The target is an EthD domain-containing protein from Dothideomycetes.

Target sequence: MAPQKEVVLKLSSMRYLKPGVSEEEFHEYASKHHAPKAALIQARHGALNVTQYHTPTACRQLLQEKLPWAVRPGWKIDDHDITISVWVRSTDDMLKIVMDPDFQALVAEDEMTTDGSKGTISAGWEEMYVEDGKIVNVEEGKSTEMSLATSWAFRIRLAL

Starting minibinder sequence: SAEVRRNKRAAIATLLNLNEKQKELREAGEEYGKGSPEYKKAKRAYDRAMAEMRRTFERRMASE

The predicted pose of the binder on its target:
Amino acid sequence: MAPQKEVVLKLSSMRYLKPGVSEEEFHEYASKHHAPKAALIQARHGALNVTQYHTPTACRQLLQEKLPWAVRPGWKIDDHDITISVWVRSTDDMLKIVMDPDFQALVAEDEMTTDGSKGTISAGWEEMYVEDGKIVNVEEGKSTEMSLATSWAFRIRLAL
Amino acid sequence: SAEVRRNKRAAIATLLNLNEKQKELREAGEEYGKGSPEYKKAKRAYDRAMAEMRRTFERRMASE
């Protein structure tokens, strides 16, 4: 099947470990226990991609110790322990995921390692410009992505 | 269709209610302990919300 370029909804949840849980226990749970169960449910309801971005204290220390020039004056180092991102074609697909009783059972299980009282969520779209070391979606020094005011707003309304 | 939109609104409402009962259950466990009458009451409310969400999910999948 020919490749199909598509602007889809990305939802990212930025979460914290539960007080009293070690970073090792938290990240092991997320990767080895949560992800396989969540992926099955998310995929059967049409999720296109799902990722976990693990940002423990050691990685935050890396920024300060090995990359101090990357933390500019006035910037904060993000303190979330994990960001989980899900790509869906519509909010209907996301609703199906969240309403799935298997997913809600997993949400309840997550309470043992993840702080259910804290977190943030964002929604948007993602544009890729380098993929596996190759420039994509750029022609003659210009982005080939459609205008945000025209295409993105239309795509988001359709996804809803 | 009007039926699809109505079913979607109902699904969202049951999910919002479930989210609230989950929060209340967590708070009851933290404040009173998981063996407490307050926790057991919150657990029953959570279980009822979960059952309603399961029924709503099944109706939505069947009408798809």

All structures and binding outcomes described here are computed predictions, not laboratory measurements.

## Round 1: Met53→His

With Met53→His, in the binder's second helix, predicted binding is weaker than for the starting design. The methionine lies against the target's Met99, Pro101 and Gln104. The variant cannot be placed reliably on the target, so the histidine's contacts are unknown. In this sequence, a shorter, more polar side chain may not make up for the methionine's packing. The starting sequence remains the working design.

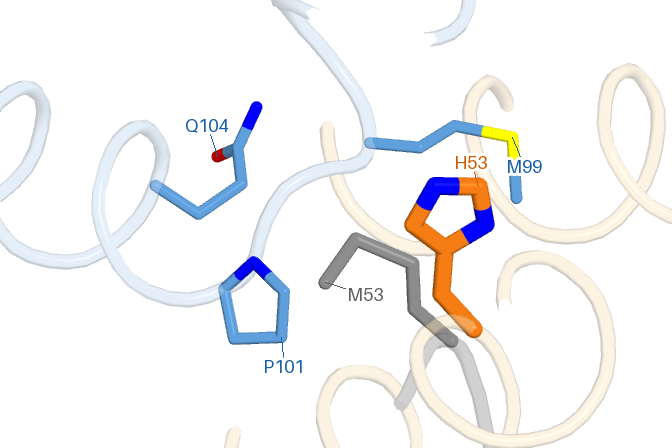
Met53→His overlaid on the earlier design's pose, with the old side chain in gray, the new one in orange, and target residues Met99, Pro101 and Gln104 in blue. In every panel, a dashed line is a polar contact in that particular model; some don't hold up in repeat predictions, and the text doesn't count them.

## Round 2: Glu64→Met

The Glu64→Met variant is predicted to bind more weakly and is set aside. Glu64, the binder's last residue, forms a salt bridge with the target's Lys96. Uncharged methionine cannot replace that pairing, which may be why no dependable model of the complex emerges.

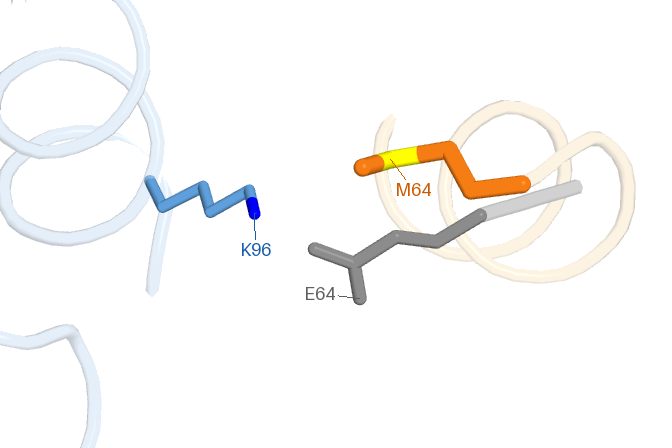
Glu64→Met superimposed on the earlier design's pose, with the target's Lys96.

## Round 3: Met61→Glu

Met61→Glu, late in the second helix, leaves predicted binding about the same and is not kept. The methionine rests against the target's Lys96, whereas the glutamate only grazes the target's His45 and forms no salt bridge with the lysine. Meanwhile the binder's Lys8 gains contact with the target's Leu95, possibly offsetting the loss.

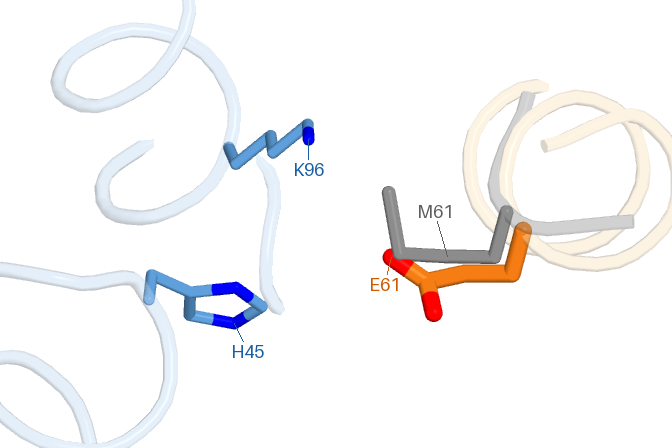
Met61→Glu with target residues His45 and Lys96.

## Round 4: Leu15→Met

Leu15→Met, in the first helix, is expected to bind about as well as the working design. Leucine touches the target's Val98, and methionine reaches both Val98 and its neighbor Met99. Either hydrophobic side chain seems to suit this nonpolar patch, and the added contact brings no evident benefit. Leucine stays.

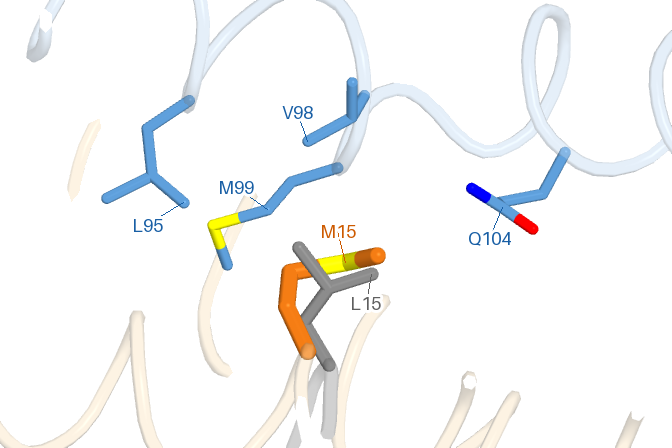
Leu15→Met with target residues Leu95, Val98, Met99 and Gln104.

## Round 5: Met53→Phe

Met53→Phe is expected to give a weaker binder and is dropped. Methionine fits against the target's Met99, Pro101 and Gln104, but the variant's placement is too uncertain to assign contacts. Hydrophobicity alone is apparently not enough here, and the phenyl ring may be too bulky.

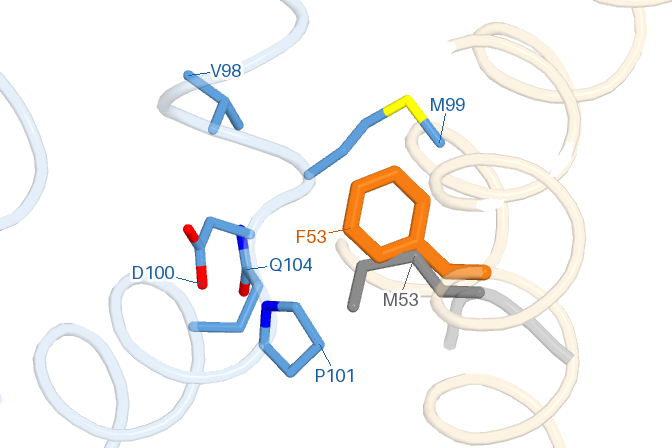
Met53→Phe laid over the earlier design's pose, with target residues Val98 through Pro101 and Gln104.

## Round 6: Arg54→Ile

Predicted binding is weaker with Arg54→Ile, so the arginine stays. It sits in the second helix, against the target's Pro101, and the isoleucine variant finds no well-defined position on the target. A short, branched side chain may lack the reach of arginine, and it also removes a positive charge.

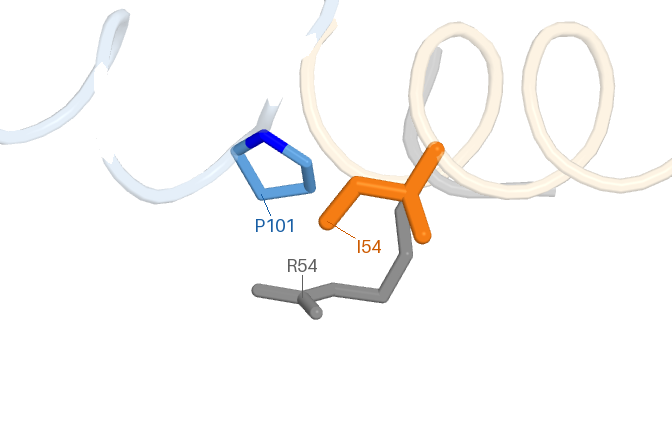
Arg54→Ile overlaid on the earlier design's pose, with the target's Pro101.

## Round 7: Thr56→Trp

The Thr56→Trp variant is predicted to bind more weakly and is not kept. Threonine makes a compact contact from the second helix to the target's Met99, which the binder's Ala11, Met53 and Phe57 also touch. A large indole may crowd this cluster, although the modelled complex is too unreliable to confirm that.

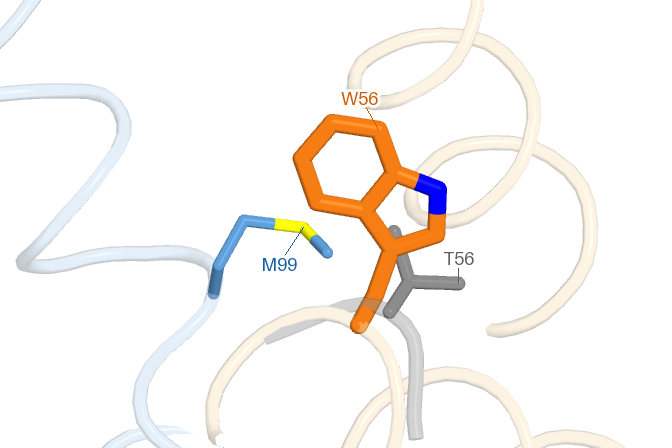
Thr56→Trp with the target's Met99.

## Round 8: Asn19→Gln

The Asn19→Gln variant is predicted to bind much more tightly and becomes the working design. Neither side chain at this first-helix position keeps a consistent contact with the target. The binder's Lys8 gains packing against the target's Asp92, but the contacts do not explain so large a gain. Glutamine generally favors helices more than asparagine does, so a steadier first helix is one possibility.

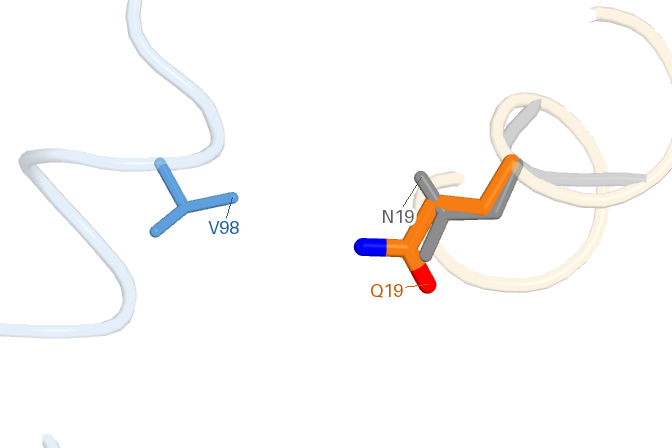
Asn19→Gln with the target's Val98.

## Round 9: Arg26→Leu

Arg26→Leu makes predicted binding much weaker and is discarded. From the first helix, the arginine forms a salt bridge with the target's Glu111. It also lies against Gly116, in a target loop, and hydrogen bonds to its backbone. Leucine merely touches Glu111. Losing the charge and hydrogen bonding probably outweighs a contact gained between the binder's Met53 and the target's Pro101.

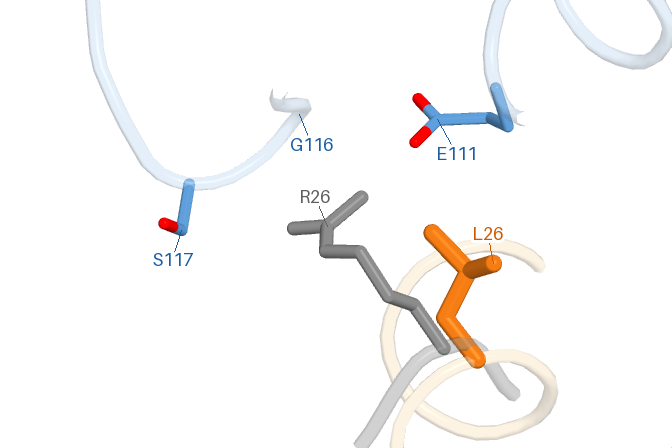
Arg26→Leu with target residues Glu111, Gly116 and Ser117.

## Round 10: Thr14→Ser and Glu64→Arg

Together, Thr14→Ser and Glu64→Arg are expected to give a weaker binder, and neither is kept. At position 14 in the first helix, both threonine and serine only brush the target's Met99. Arginine at 64 gives up the salt bridge to the target's Lys96 and finds no lasting partner. Elsewhere, the binder's Met53 gains packing with the target's Pro101, while its Lys8 and Thr56 lose packing with the target's Asp92 and Met99, respectively. The charge reversal is the likelier cause, in line with round 2, but neither substitution is tested alone.

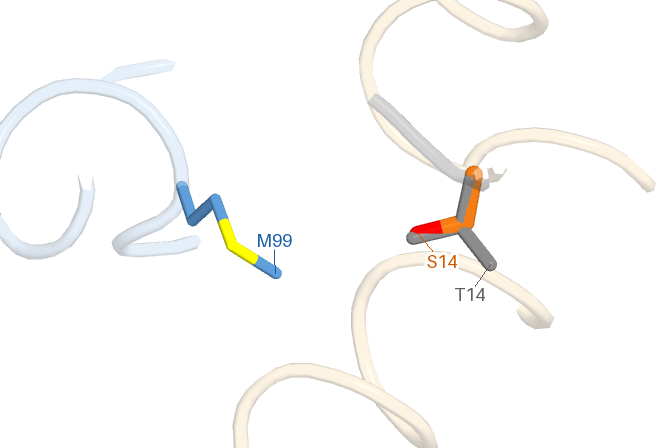
Thr14→Ser with the target's Met99.

## Round 11: Tyr46→Thr

With Tyr46→Thr, in the second helix, the design is predicted to bind more weakly. Tyrosine skims the target's Gln104 and Ala108, while threonine makes no persistent contact. The binder's Gln22 gains a hydrogen bond to the target's Gln104, and its Thr56 loses contact with the target's Met99. These mixed changes do not clearly explain the result. Tyrosine stays.

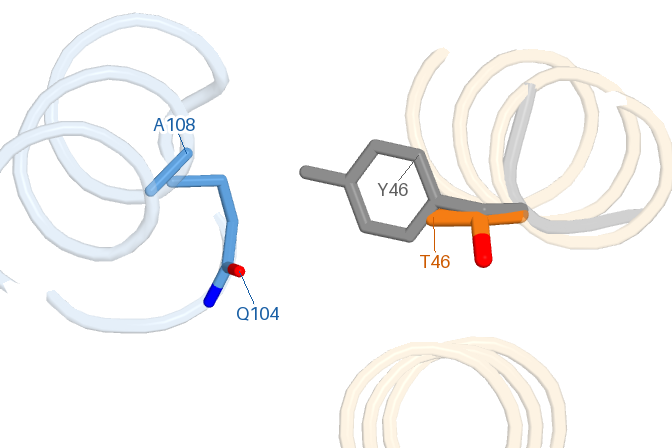
Tyr46→Thr with target residues Gln104 and Ala108.

## Round 12: Leu15→Trp

Predicted binding is much weaker with Leu15→Trp, which is dropped. In the working design, the leucine now nestles against the target's Val98 and Met99. The tryptophan variant yields no trustworthy bound arrangement. Since methionine is tolerated here, the site probably accepts a medium-sized hydrophobic side chain but lacks room for an indole.

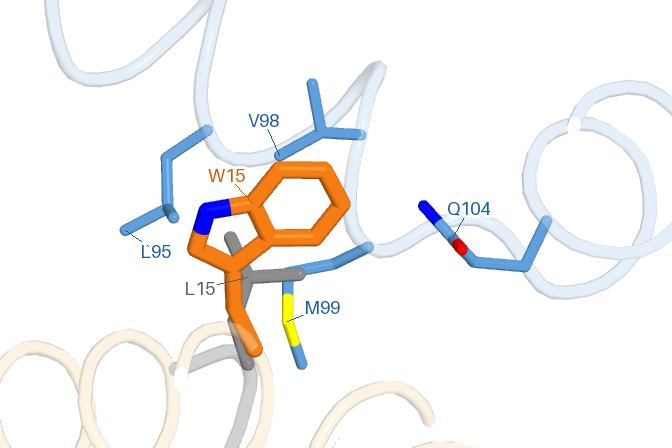
Leu15→Trp with target residues Leu95, Val98, Met99 and Gln104.

## Round 13: Arg26→Asn

The Arg26→Asn variant is expected to be a much weaker binder, so arginine again stays. Its links to the target's Glu111 and Gly116 have no identifiable replacement, because the variant's position on the target is uncertain. Asparagine can hydrogen bond, but it is short and neutral. Taken with the leucine result, this suggests that the site needs reach and positive charge.

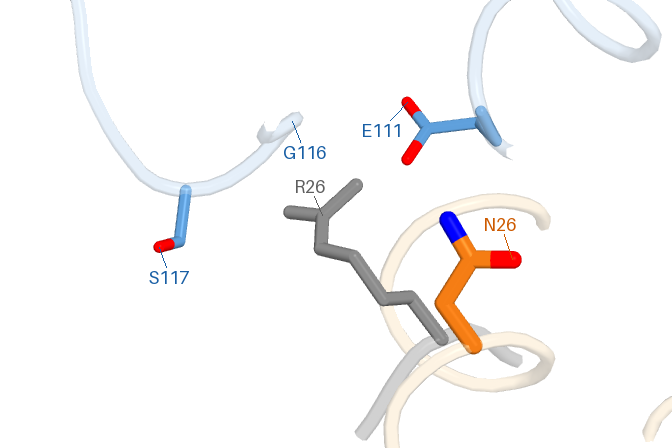
Arg26→Asn with target residues Glu111, Gly116 and Ser117.

## Round 14: Phe57→Thr

Phe57→Thr weakens predicted binding and is not carried forward. From the second helix, the phenyl ring covers the target's His45, Met99, Asp100 and Pro101. Threonine trades this for a hydrogen bond to the Met99 backbone. The binder's Lys8 and Thr56 also lose packing with the target's Asp92 and Met99, respectively. The polar contact seems a poor exchange for broad aromatic coverage.

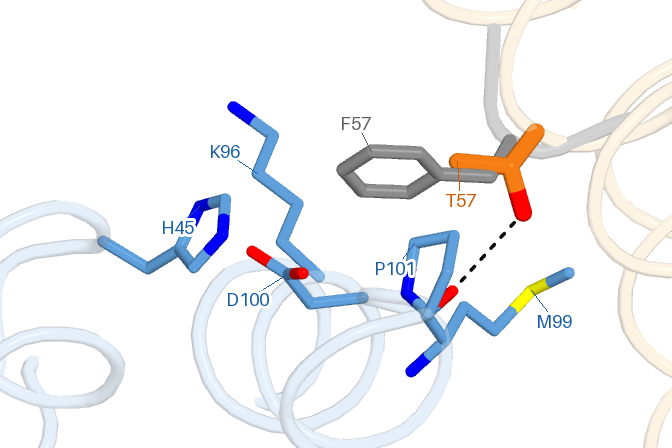
Phe57→Thr with target residues His45, Lys96, Met99, Asp100 and Pro101.

## Round 15: Gln22→Arg and Arg60→Tyr

With Gln22→Arg and Arg60→Tyr together, predicted binding is stronger, and both enter the working design. In the first helix, Gln22 only grazes the target's Gln104, Val107, Ala108 and Glu111. The longer arginine hydrogen bonds to the side chain and backbone of Gln104 and lies along Val107 and Glu111. In the second helix, Arg60 has no stable target partner at this stage, whereas tyrosine rests against the target's Lys96.

Some packing is lost, between the binder's Lys8, Thr56 and Phe57 and the target's Asp92, Met99 and His45, respectively. Both new side chains add contacts, so the gain cannot be assigned to either alone.

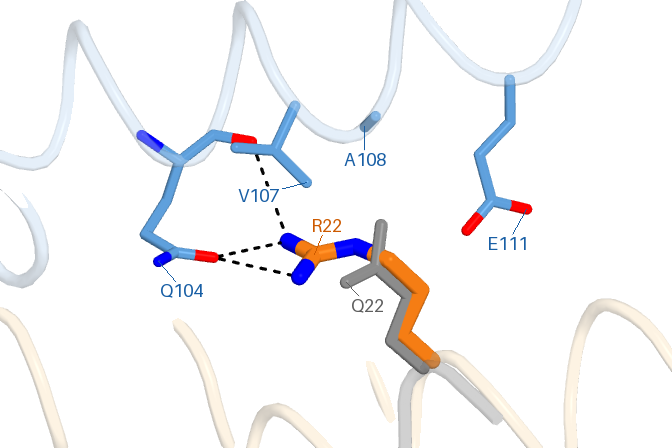
Gln22→Arg with target residues Gln104, Val107, Ala108 and Glu111.

## Round 16: Ala11→Ile and Met50→Lys

The variant combining Ala11→Ile and Met50→Lys is predicted to bind much more weakly and is set aside. In the first helix, isoleucine keeps the alanine's contact with the target's Met99 and adds Leu95. In the second, lysine gives up the methionine's contact with the target's Gln104 and holds no other. The binder's Arg22 also loses its hydrogen bond to the Gln104 backbone. A looser fit around Gln104 is a plausible cause, but crowding by the isoleucine cannot be excluded.

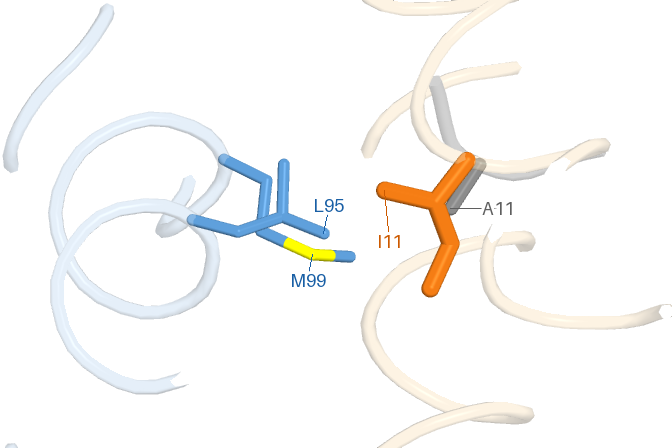
Ala11→Ile with target residues Leu95 and Met99.

## Round 17: Met53→His

Made in the current working design, Met53→His is expected to give a stronger binder and is kept. Methionine here touches the target's Met99 and Gln104, while histidine lies against Met99 and hydrogen bonds to its backbone. The binder's Leu15 now reaches the target's Gln104, and its Arg22 gains contact with the target's Ala108 and a salt bridge with Glu111. Hydrogen bonds from the binder's Arg22 and Arg26 to the target backbone, at Gln104 and Gly116, are lost.

The same substitution weakens predicted binding in round 1. The binder has since acquired Gln19, Arg22 and Tyr60, which may hold it in a position where histidine can use its polar ring.

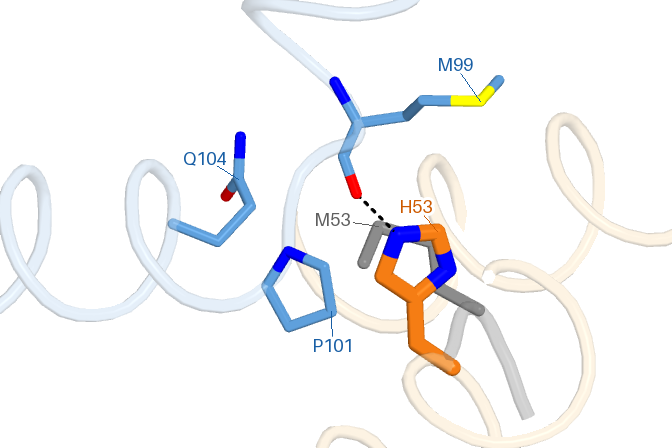
Met53→His with target residues Met99, Pro101 and Gln104.

## Round 18: Leu18→Phe

Leu18→Phe, in the first helix, makes predicted binding much weaker and is not kept. Both side chains touch the target's Gln104, but with phenylalanine present the binder's Met50 loses its contacts with the target's Pro101, Gln104 and Ala105. The larger ring may keep its own contact by displacing this residue of the other helix.

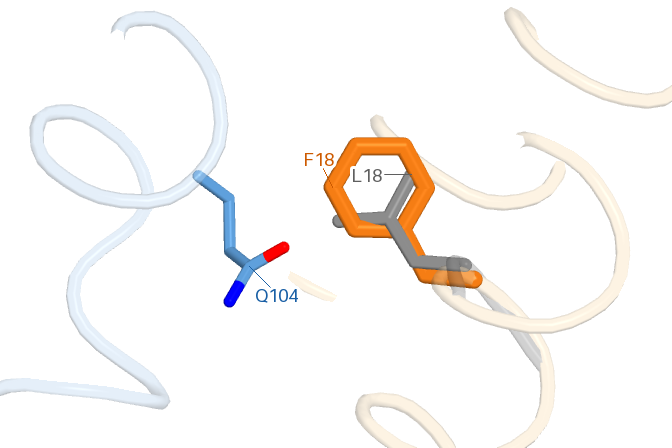
Leu18→Phe with the target's Gln104.

## The resulting design

The best design is the one from round 17, which carries Asn19→Gln, Gln22→Arg, Met53→His and Arg60→Tyr. It is predicted to bind much more tightly than the starting design, and its interface is modelled with confidence.

Final sequence: SAEVRRNKRAAIATLLNLQEKRKELREAGEEYGKGSPEYKKAKRAYDRAMAEHRRTFERYMASE

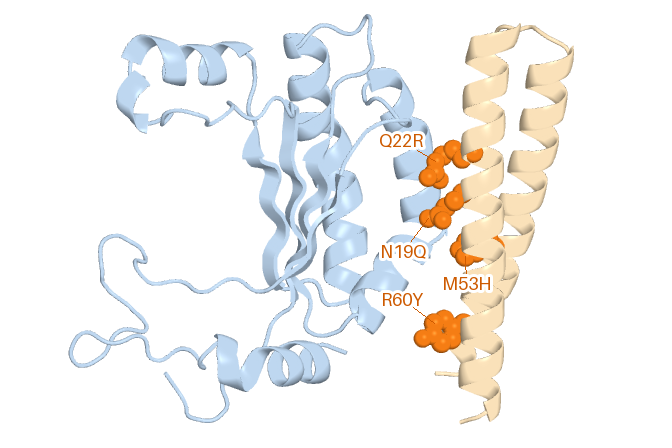
The whole final complex, with the target in pale blue, the binder in pale orange, and side chains that differ from the start as orange spheres.

## What this target wants from a binder

The predictions favor closely fitted nonpolar side chains over the target's Leu95, Val98, Met99, Pro101 and Gln104. The binder supplies Ala11, Ile12, Leu15 and Leu18 from its first helix, and Met50 and the aromatic Phe57 from its second. Position 15 accepts leucine or methionine. At 53, a histidine that hydrogen bonds to the target backbone is favored once Gln19, Arg22 and Tyr60 are present, while methionine does better in the starting sequence. Tyr60, which ends up against the target's Met99, is supported only jointly with Arg22.

Around this core, the predictions favor long side chains of complementary charge. The clearest case is the binder's Arg26, which pairs with the target's Glu111 alongside Arg22. The binder's Arg54 and Glu64 pair with the target's Asp102 and Lys96 in the final model, and both are worth retaining. The binder's Lys8 bridges to the target's Asp92 but is never varied. Glutamine at binder position 19 and tyrosine at 46 are also preferred, despite little direct contact.

The predictions argue against bulkier rings in the core: tryptophan at binder positions 15 or 56, and phenylalanine at 18 or 53. They also disfavor shrinking Tyr46 or Phe57 to threonine, removing the charges at 26, 54 or 64, and combining Ile11 with Lys50. As position 53 shows, such preferences can shift when the rest of the binder changes.